Binder design against an LTXXQ motif family protein

The target was an LTXXQ motif family protein from Piscirickettsiaceae, or possibly one domain of it.

Target sequence: MRKPFIHAVLGAALLSASSQVMANETGVCKAVVPTAQAIRATLHANYLPNFIPMIVNSEKELNLTAEQCRTFNKFRSEKAVKGKQLIEKINKMEQESRVMALQGESLEVIKQRHAKIAELREKLVEGKMKCHQFVKKVLSAEQYAKLVKEIYPQMRTKAMEIINVK

Starting minibinder: MIKVDKYTKKQIIMIYFNADPEIQRQIIRQFIKLVNDPDVSSKDKKELIKLIRRFLGLGDDDDDDFDFF

Structure prediction before any mutation:
């Protein structure tokens, strides 16, 4: 079998619990796997990086303090509802507009819906850029430089490795 | 050897999540190629299909950790 990549990937689905209790001594920034809903949301503003998930998954590389982790966790919990609601509204309006178009709805009505969707997408861009400003404020200059100059480019390198398997 | 074998399912999802749209499409294309590869086991093909579904935003999710930002 010359596809060990898949076994290594899928074998990690077995409990990655190193130890339930002892793992907590440094696990304040415990990483989370993006939901399918979060991935679907990338369709609306994907060209802007999603820093906070990348940061919390890089706690050791960035040498994050417990206070920094708590700050990012608080930001995530406070913003998650608004971000989810915004994306859900965009998705709902897009789905409704598709149905309306299939039913022969006028160009004028479809354009009005498109303009509203565009407004909501601008709010997503604003929210992401506010998140970037927040990240820059919470991280030290050295941590932020490592995020932008090393960790983010490494993610793209890893993506190209996946694309080029065989 | 390609270093992709070192990536966990979680890492692959994060790599996809942070990729731009063109790279995301290419990752899906590569995974579809693997699903059609006769050298890949049926068990592995099932797991690849689960990943492709997640990448397309399909399926039920736990909403506790919405990480768009």
């Amino acid at each position: 079998m010359r596809k060990p990549f898949i076994h290594a990937v899928l074998g990690a689905a077995l409990l990655s619990a190193s130890s339930q209790v002892m793992a907590n001594e440094t696990g304040v920034c415990k990483a989370v796997v993006p939901t399918a809903q979060a991935i679907r949301a990338t369709l609306h503003a994907n060209y802007l990086p999603n820093f906070i998930p990348m940061i919390v998954n890089s706690e050791k590389e960035l040498n994050l303090t417990a206070e920094q982790c708590r700050t990012f966790n608080k930001f995530r919990s406070e913003k998650a509802v608004k971000g989810k609601q915004l994306i859900e509204k965009i998705n709902k309006m897009e789905q409704e507009s598709r149905v309306m178009a299939l039913q022969g709805e006028s160009l004028e009505v479809i354009k009005q819906r498109h303009a509203k969707i565009a407004e909501l997408r601008e709010k997503l861009v604003e929210g992401k850029m506010k998140c970037h400003q927040f990240v820059k404020k919470v991280l030290s200059a050295e941590q932020y430089a490592k995020l932008v100059k090393e960790i983010y480019p490494q993610m793209r390198t890893k993506a190209m490795e996946i694309i080029n398997v065989k | 050897m390609i270093k992709v074998d070192k990536y966990t399912k979680k890492q692959i999802i994060m790599i996809y999540f942070n990729a731009d749209p063109e790279i995301q499409r290419q990752i899906i294309r590569q995974f579809i190629k693997l699903v059609n590869d006769p050298d890949v086991s049926s068990k592995d093909k099932k797991e690849l299909i689960k990943l492709i579904r997640r990448f397309l935003g399909l399926g039920d999710d736990d909403d506790d950790d919405f990480d768009f930002f």

All structures and binding outcomes here were computed, and none was measured.

1. Asn18→Gln + Asp65→Glu. In the starting binder, the first reference, Asn18 of helix 1 rested on target Met54, while Asp65 in the acidic tail grazed target Val32, Thr35 and Arg76. The change seemed to help predicted binding, and the variant became the reference. Gln18 hydrogen-bonded to the backbone of target Asn50 and packed against that residue and Met155, whereas Glu65 made no steady contact. The longer amide's reach may explain the gain, though neither swap was tried alone.

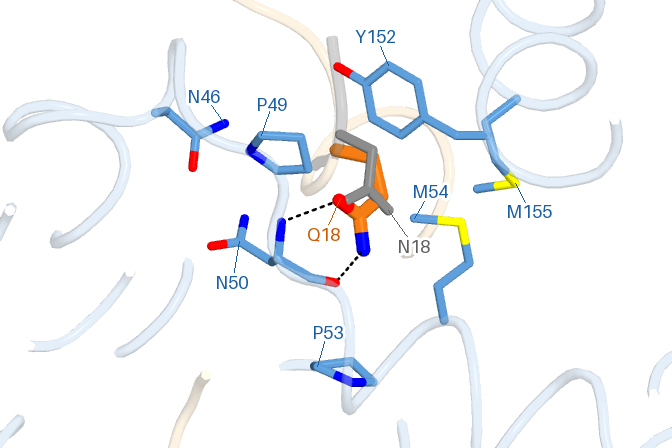
Asn18→Gln near target Asn50, Met54 and Met155, with the old side chain gray, the new one orange and target residues blue. Each close-up shows one of several predicted models, with close polar atoms joined by dashes; some don't hold up in repeat predictions, and the text doesn't count them.

2. Gln26→Phe + Asp37→Ser. Gln26 in helix 2 lay against target Ile163, and the loop residue Asp37 had no steady partner. With these swaps, the binder was predicted to bind far more loosely, and the reference stood. No reliable pose emerged, so contacts could not explain the loss.

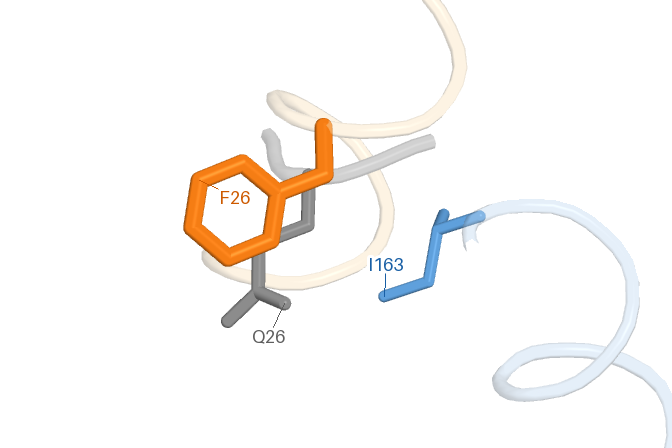
Gln26→Phe beside target Ile163.

3. Lys10→Trp + Asp67→His. Lys10 in helix 1 packed against target Val33, and Asp67 in the tail brushed target Ala38. Predicted binding moved downward, and both swaps were dropped. Trp10 still met Val33 and His67 lay on target Val32 and Ala38, but binder residues 17 and 19 lost their backbone hydrogen bonds to target Asn46. Those losses, or the removal of two charges, may have outweighed the added packing.

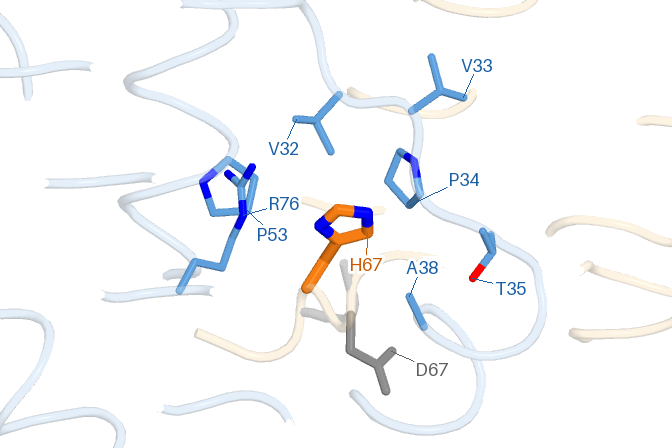
Asp67→His near target Val32, Ala38 and Arg76.

4. Ile27→Glu + Asp63→Glu. Ile27 in helix 2 sat on target Ile162 and Ile163, while Asp63 in the tail only skimmed target Thr35. The change seemed to hurt predicted binding badly, and the reference was kept. The complex could not be modelled with confidence. Pressing a carboxylate against two isoleucines is costly, making Glu27 the likelier cause.

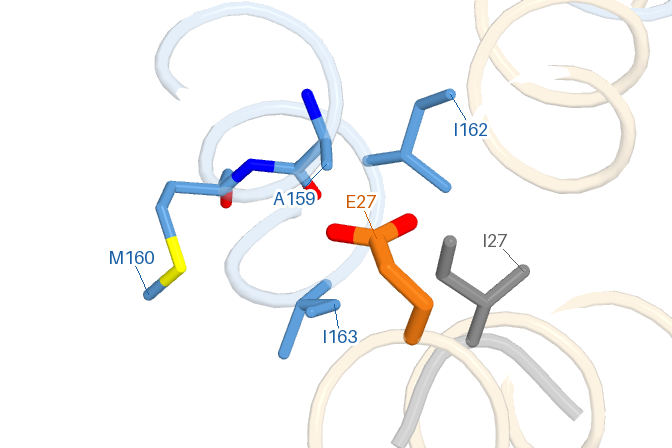
Ile27→Glu, with the variant laid onto the earlier pose, near target Ile162 and Ile163.

5. Phe17→Ser + Gln30→Lys. Phe17 in helix 1 touched target Pro34, Ala38, Ile39, Thr42, Asn50 and Pro53, and its backbone bonded to target Asn46. Gln30 in helix 2 met target Ile163 and hydrogen-bonded to the backbone of target Val165. Once altered, the binder was predicted to bind more tightly, and it became the reference. Ser17 only grazed the ring's former site, Lys30 preserved the glutamine's contacts, and binder Met14 gained target Val33 and Asn57. The ring was evidently dispensable, and removing it may have let helix 1 settle differently.

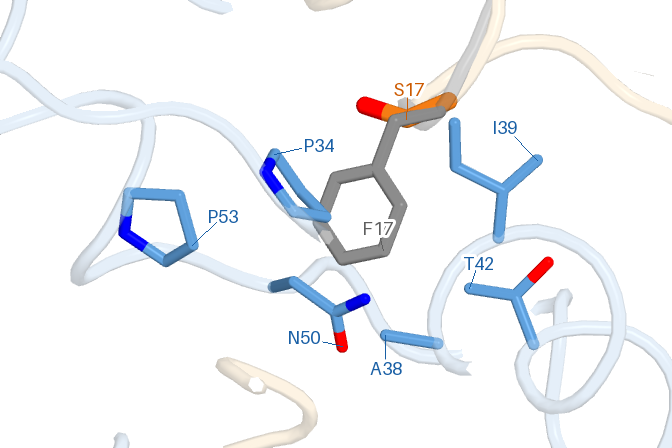
Phe17→Ser among target Pro34, Ile39, Thr42 and Pro53.

6. Asp37→Glu + Arg54→Asn. Asp37 had no lasting target contact, while Arg54 in helix 3 hydrogen-bonded to the backbone of target Pro34 and packed against target Ala36. The predicted trend in binding was downward, leaving the reference unchanged. Glu37 found no partner and Asn54 merely brushed target Ile39. The pose shifted, and binder Met14 left target Pro34, Pro53 and Met54. Asparagine was probably too short to preserve the backbone bond.

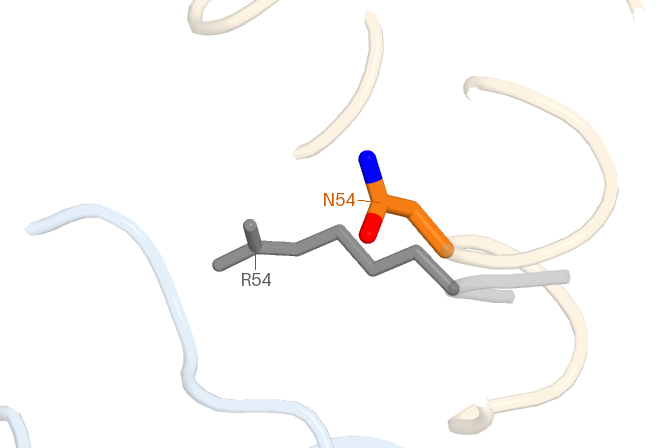
Arg54→Asn, with the old binder laid onto the new pose and no target residue close enough to draw.

7. Leu48→Met + Phe68→Asp. Leu48 in helix 3 had no steady target contact, whereas Phe68 in the tail nestled among target Ala41, Ile87, Leu124 and Lys128. The change seemed to hurt in the predictions and was not kept. Neither new residue held onto the target, and the pose moved. A small, charged aspartate is a poor substitute for a ring in a largely hydrophobic pocket, which likely contributed.

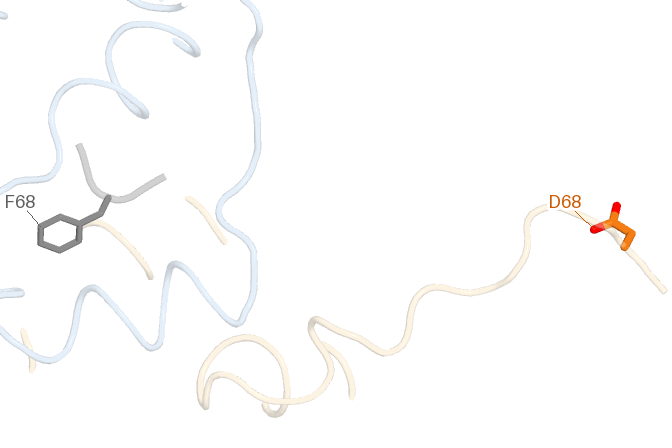
Phe68→Asp, with the old binder laid onto the new pose and no target residue near enough to show.

8. Ile15→Leu + Arg54→Tyr. Ile15 in helix 1 packed against target Lys158, Ala159 and Ile162, and Arg54 held target Pro34 and Ala36. With this pair, the binder was expected to bind more loosely, so the reference remained. Leu15 traded Ala159 for target Met155. Tyr54 kept the backbone bond and added target Thr35 and Ile39, so that bond alone was no guarantee. Both the asparagine and tyrosine variants lacked a positive charge here, a possible shared weakness.

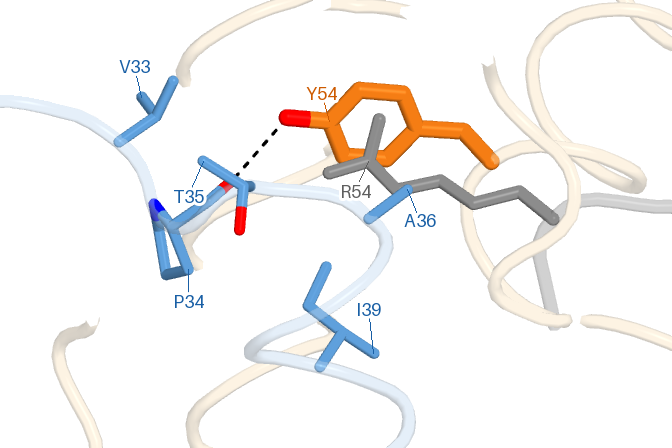
Arg54→Tyr near target Pro34, Thr35, Ala36 and Ile39.

9. Leu48→Val + Asp64→Ile. Neither Leu48 in helix 3 nor Asp64 in the tail touched the target steadily. Computed binding went down, and the variant was set aside. Val48 made no steady contact and Ile64 grazed target Thr35, while binder Glu65 lost a salt bridge to target Lys30. The cause was unclear, though branched isoleucine may have restricted the tail, or Leu48 may have supported the binder's fold.

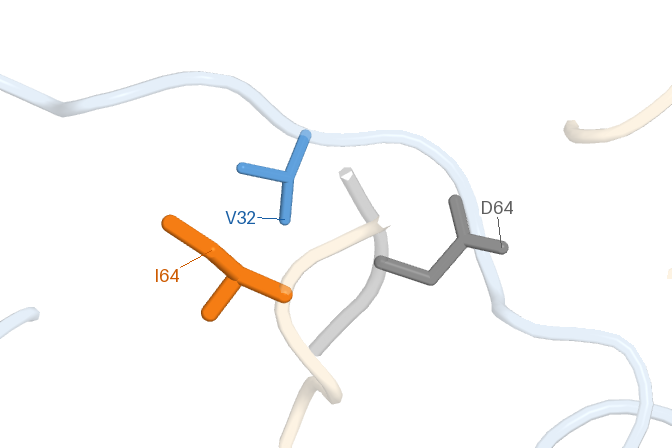
Asp64→Ile, with the old binder laid onto the new pose, near target Val32.

10. Tyr7→Gln + Phe69→Tyr. Tyr7, in the loop before helix 1, lay on target Lys158 and Ile162 and hydrogen-bonded to target Glu161. The terminal Phe69 packed against target Gly83, Gly127, Lys128 and Cys131. The change appeared to hurt predicted binding and was discarded. Tyr69 retained its neighbours and added target Lys79, but Gln7 lost hold of the target. The missing ring and hydroxyl at position 7 offered the simpler explanation.

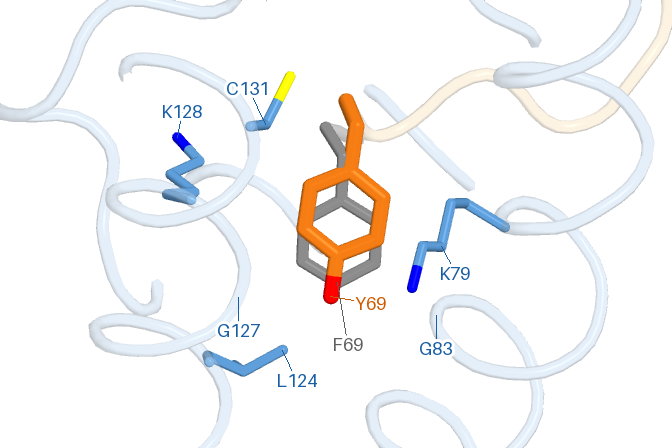
Phe69→Tyr among target Lys79, Gly83, Gly127, Lys128 and Cys131.

11. Lys43→Met + Glu65→Thr. Lys43 in helix 3 had no steady target partner, and Glu65 formed a salt bridge with target Lys30. After these swaps, the binder was predicted to bind about as before, and the reference stayed. Met43 remained unengaged, while Thr65 lightly touched target Val32, Thr35 and Arg76. The salt bridge apparently mattered little, as is common for exposed ion pairs.

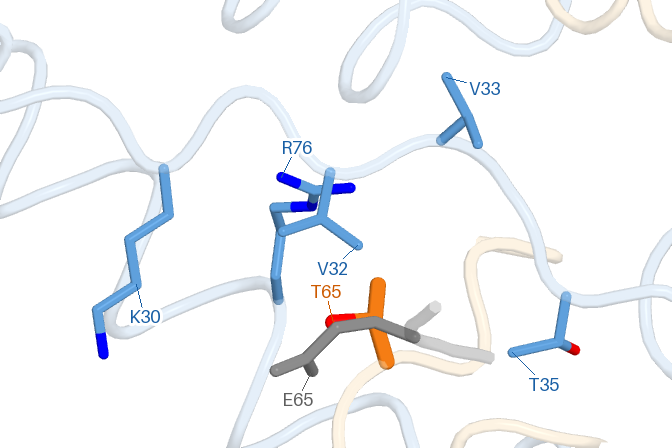
Glu65→Thr near target Lys30, Val32, Thr35 and Arg76.

12. Arg54→Lys + Asp64→Gly. Arg54 still engaged target Pro34 and Ala36, and Asp64 lacked a steady partner. Predicted binding moved upward, making this variant the reference. Lys54 preserved arginine's contacts and charge. Gly64 skimmed target Val32 through Thr35, and binder Asp62 gained packing against Thr35. Glycine may have let the tail bend closer than aspartate or isoleucine allowed, although its effect was not isolated.

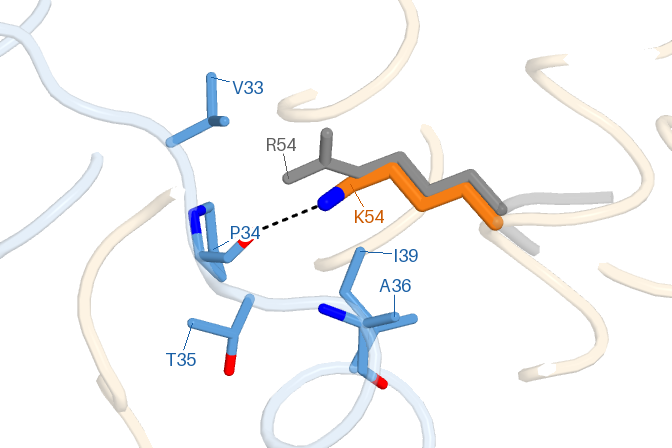
Arg54→Lys near target Pro34 and Ala36.

13. Gln11→Phe + Ser41→Asp. Neither Gln11 in helix 1 nor the loop residue Ser41 had a lasting target contact. The change seemed to hurt predicted binding severely, and the reference held. Asp41 stayed unengaged, but Phe11 packed against target Leu14, Ala17 and Lys158. The pose shifted, and binder Val4, Asp5 and Lys6 lost contacts. The ring may have gained its new partners at the expense of a better arrangement.

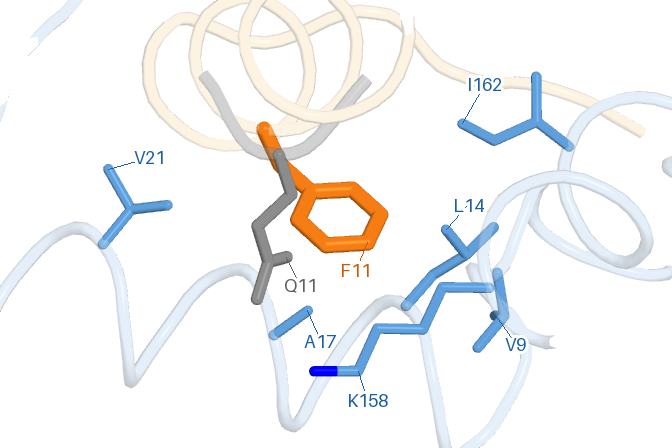
Gln11→Phe near target Leu14, Ala17 and Lys158.

14. Ser17→Val + Asp20→Lys. Ser17 touched target Ile39, and Asp20, in the loop after helix 1, formed a salt bridge with target Arg156. So modified, the binder was predicted to bind much more loosely, and neither swap was kept. Val17 still met Ile39, but Lys20 placed a positive charge against Arg156. Turning attraction into repulsion was the most plausible cause.

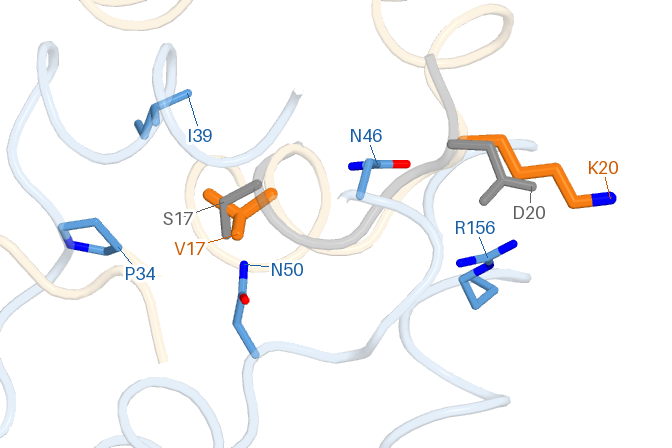
Ser17→Val + Asp20→Lys near target Ile39 and Arg156.

15. Thr8→Asp + Phe69→Met. The loop residue Thr8 rested on target Ala8, and Phe69 now touched target Lys79, Gly83, Leu124, Gly127 and Lys128. The direction of predicted binding was downward, so the reference was retained. Asp8 made no steady contact, and Met69 reached only target Gly127 and Cys131. A flat ring probably covered this glycine-lined surface better than a flexible chain could.

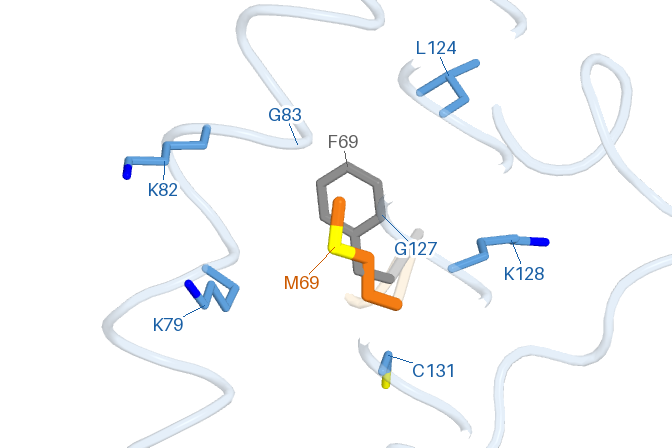
Phe69→Met near target Gly83, Gly127 and Cys131.

16. Asp5→Leu + Lys10→Arg. The loop residue Asp5 lay on target Pro4 and Phe5, hydrogen-bonding to the latter's backbone. Lys10 bonded to the backbone of target Ala31 and packed against target Val33. The change seemed to help predicted binding and was carried forward. Leu5 settled on target Val165, replacing binder Val4 there, and Arg10 kept lysine's contacts. Leucine plausibly suited its nonpolar partner, while arginine, unlike tryptophan, preserved the positive charge.

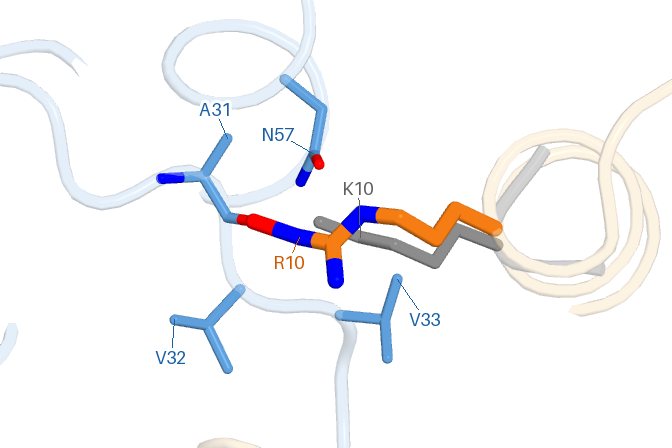
Lys10→Arg near target Ala31 and Val33.

This last variant was the best overall, with a confidently modelled interface and predicted binding far better than at the start. It carried Asp5→Leu + Lys10→Arg + Phe17→Ser + Asn18→Gln + Gln30→Lys + Arg54→Lys + Asp64→Gly + Asp65→Glu.

Final sequence: MIKVLKYTKRQIIMIYSQADPEIQRQIIRKFIKLVNDPDVSSKDKKELIKLIRKFLGLGDDDDGEFDFF

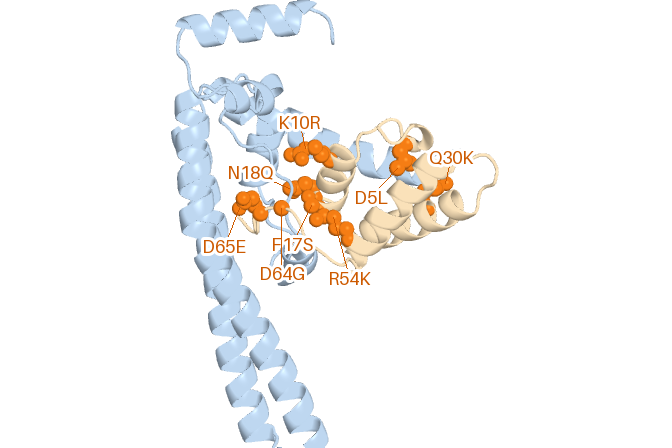
The final complex, with the target pale blue, the binder pale orange and side chains that differ from the start as orange spheres.

The predictions favored hydrophobic cover in two regions, although paired swaps left each residue's share uncertain. Binder Leu5, Tyr7, Ile15 and Ile27 covered the target's C-terminal stretch from Lys158 to Val165. In the tail, Phe68 occupied the pocket around target Ile87 and Leu124, with Phe69 against target Gly83 and Gly127.

Around these patches, the predictions favored an acid at binder position 20 facing target Arg156, and long, positive side chains at 10, 30 and 54 bonding to the target backbone. Favored designs also had glutamine at 18 reaching target Asn50, a small serine at 17 and a flexible glycine at 64. They argued against acids at 27 or 68, a positive charge at 20, loss of the rings at 7 or 69, and added aromatic bulk at 10, 11, 26 or 54.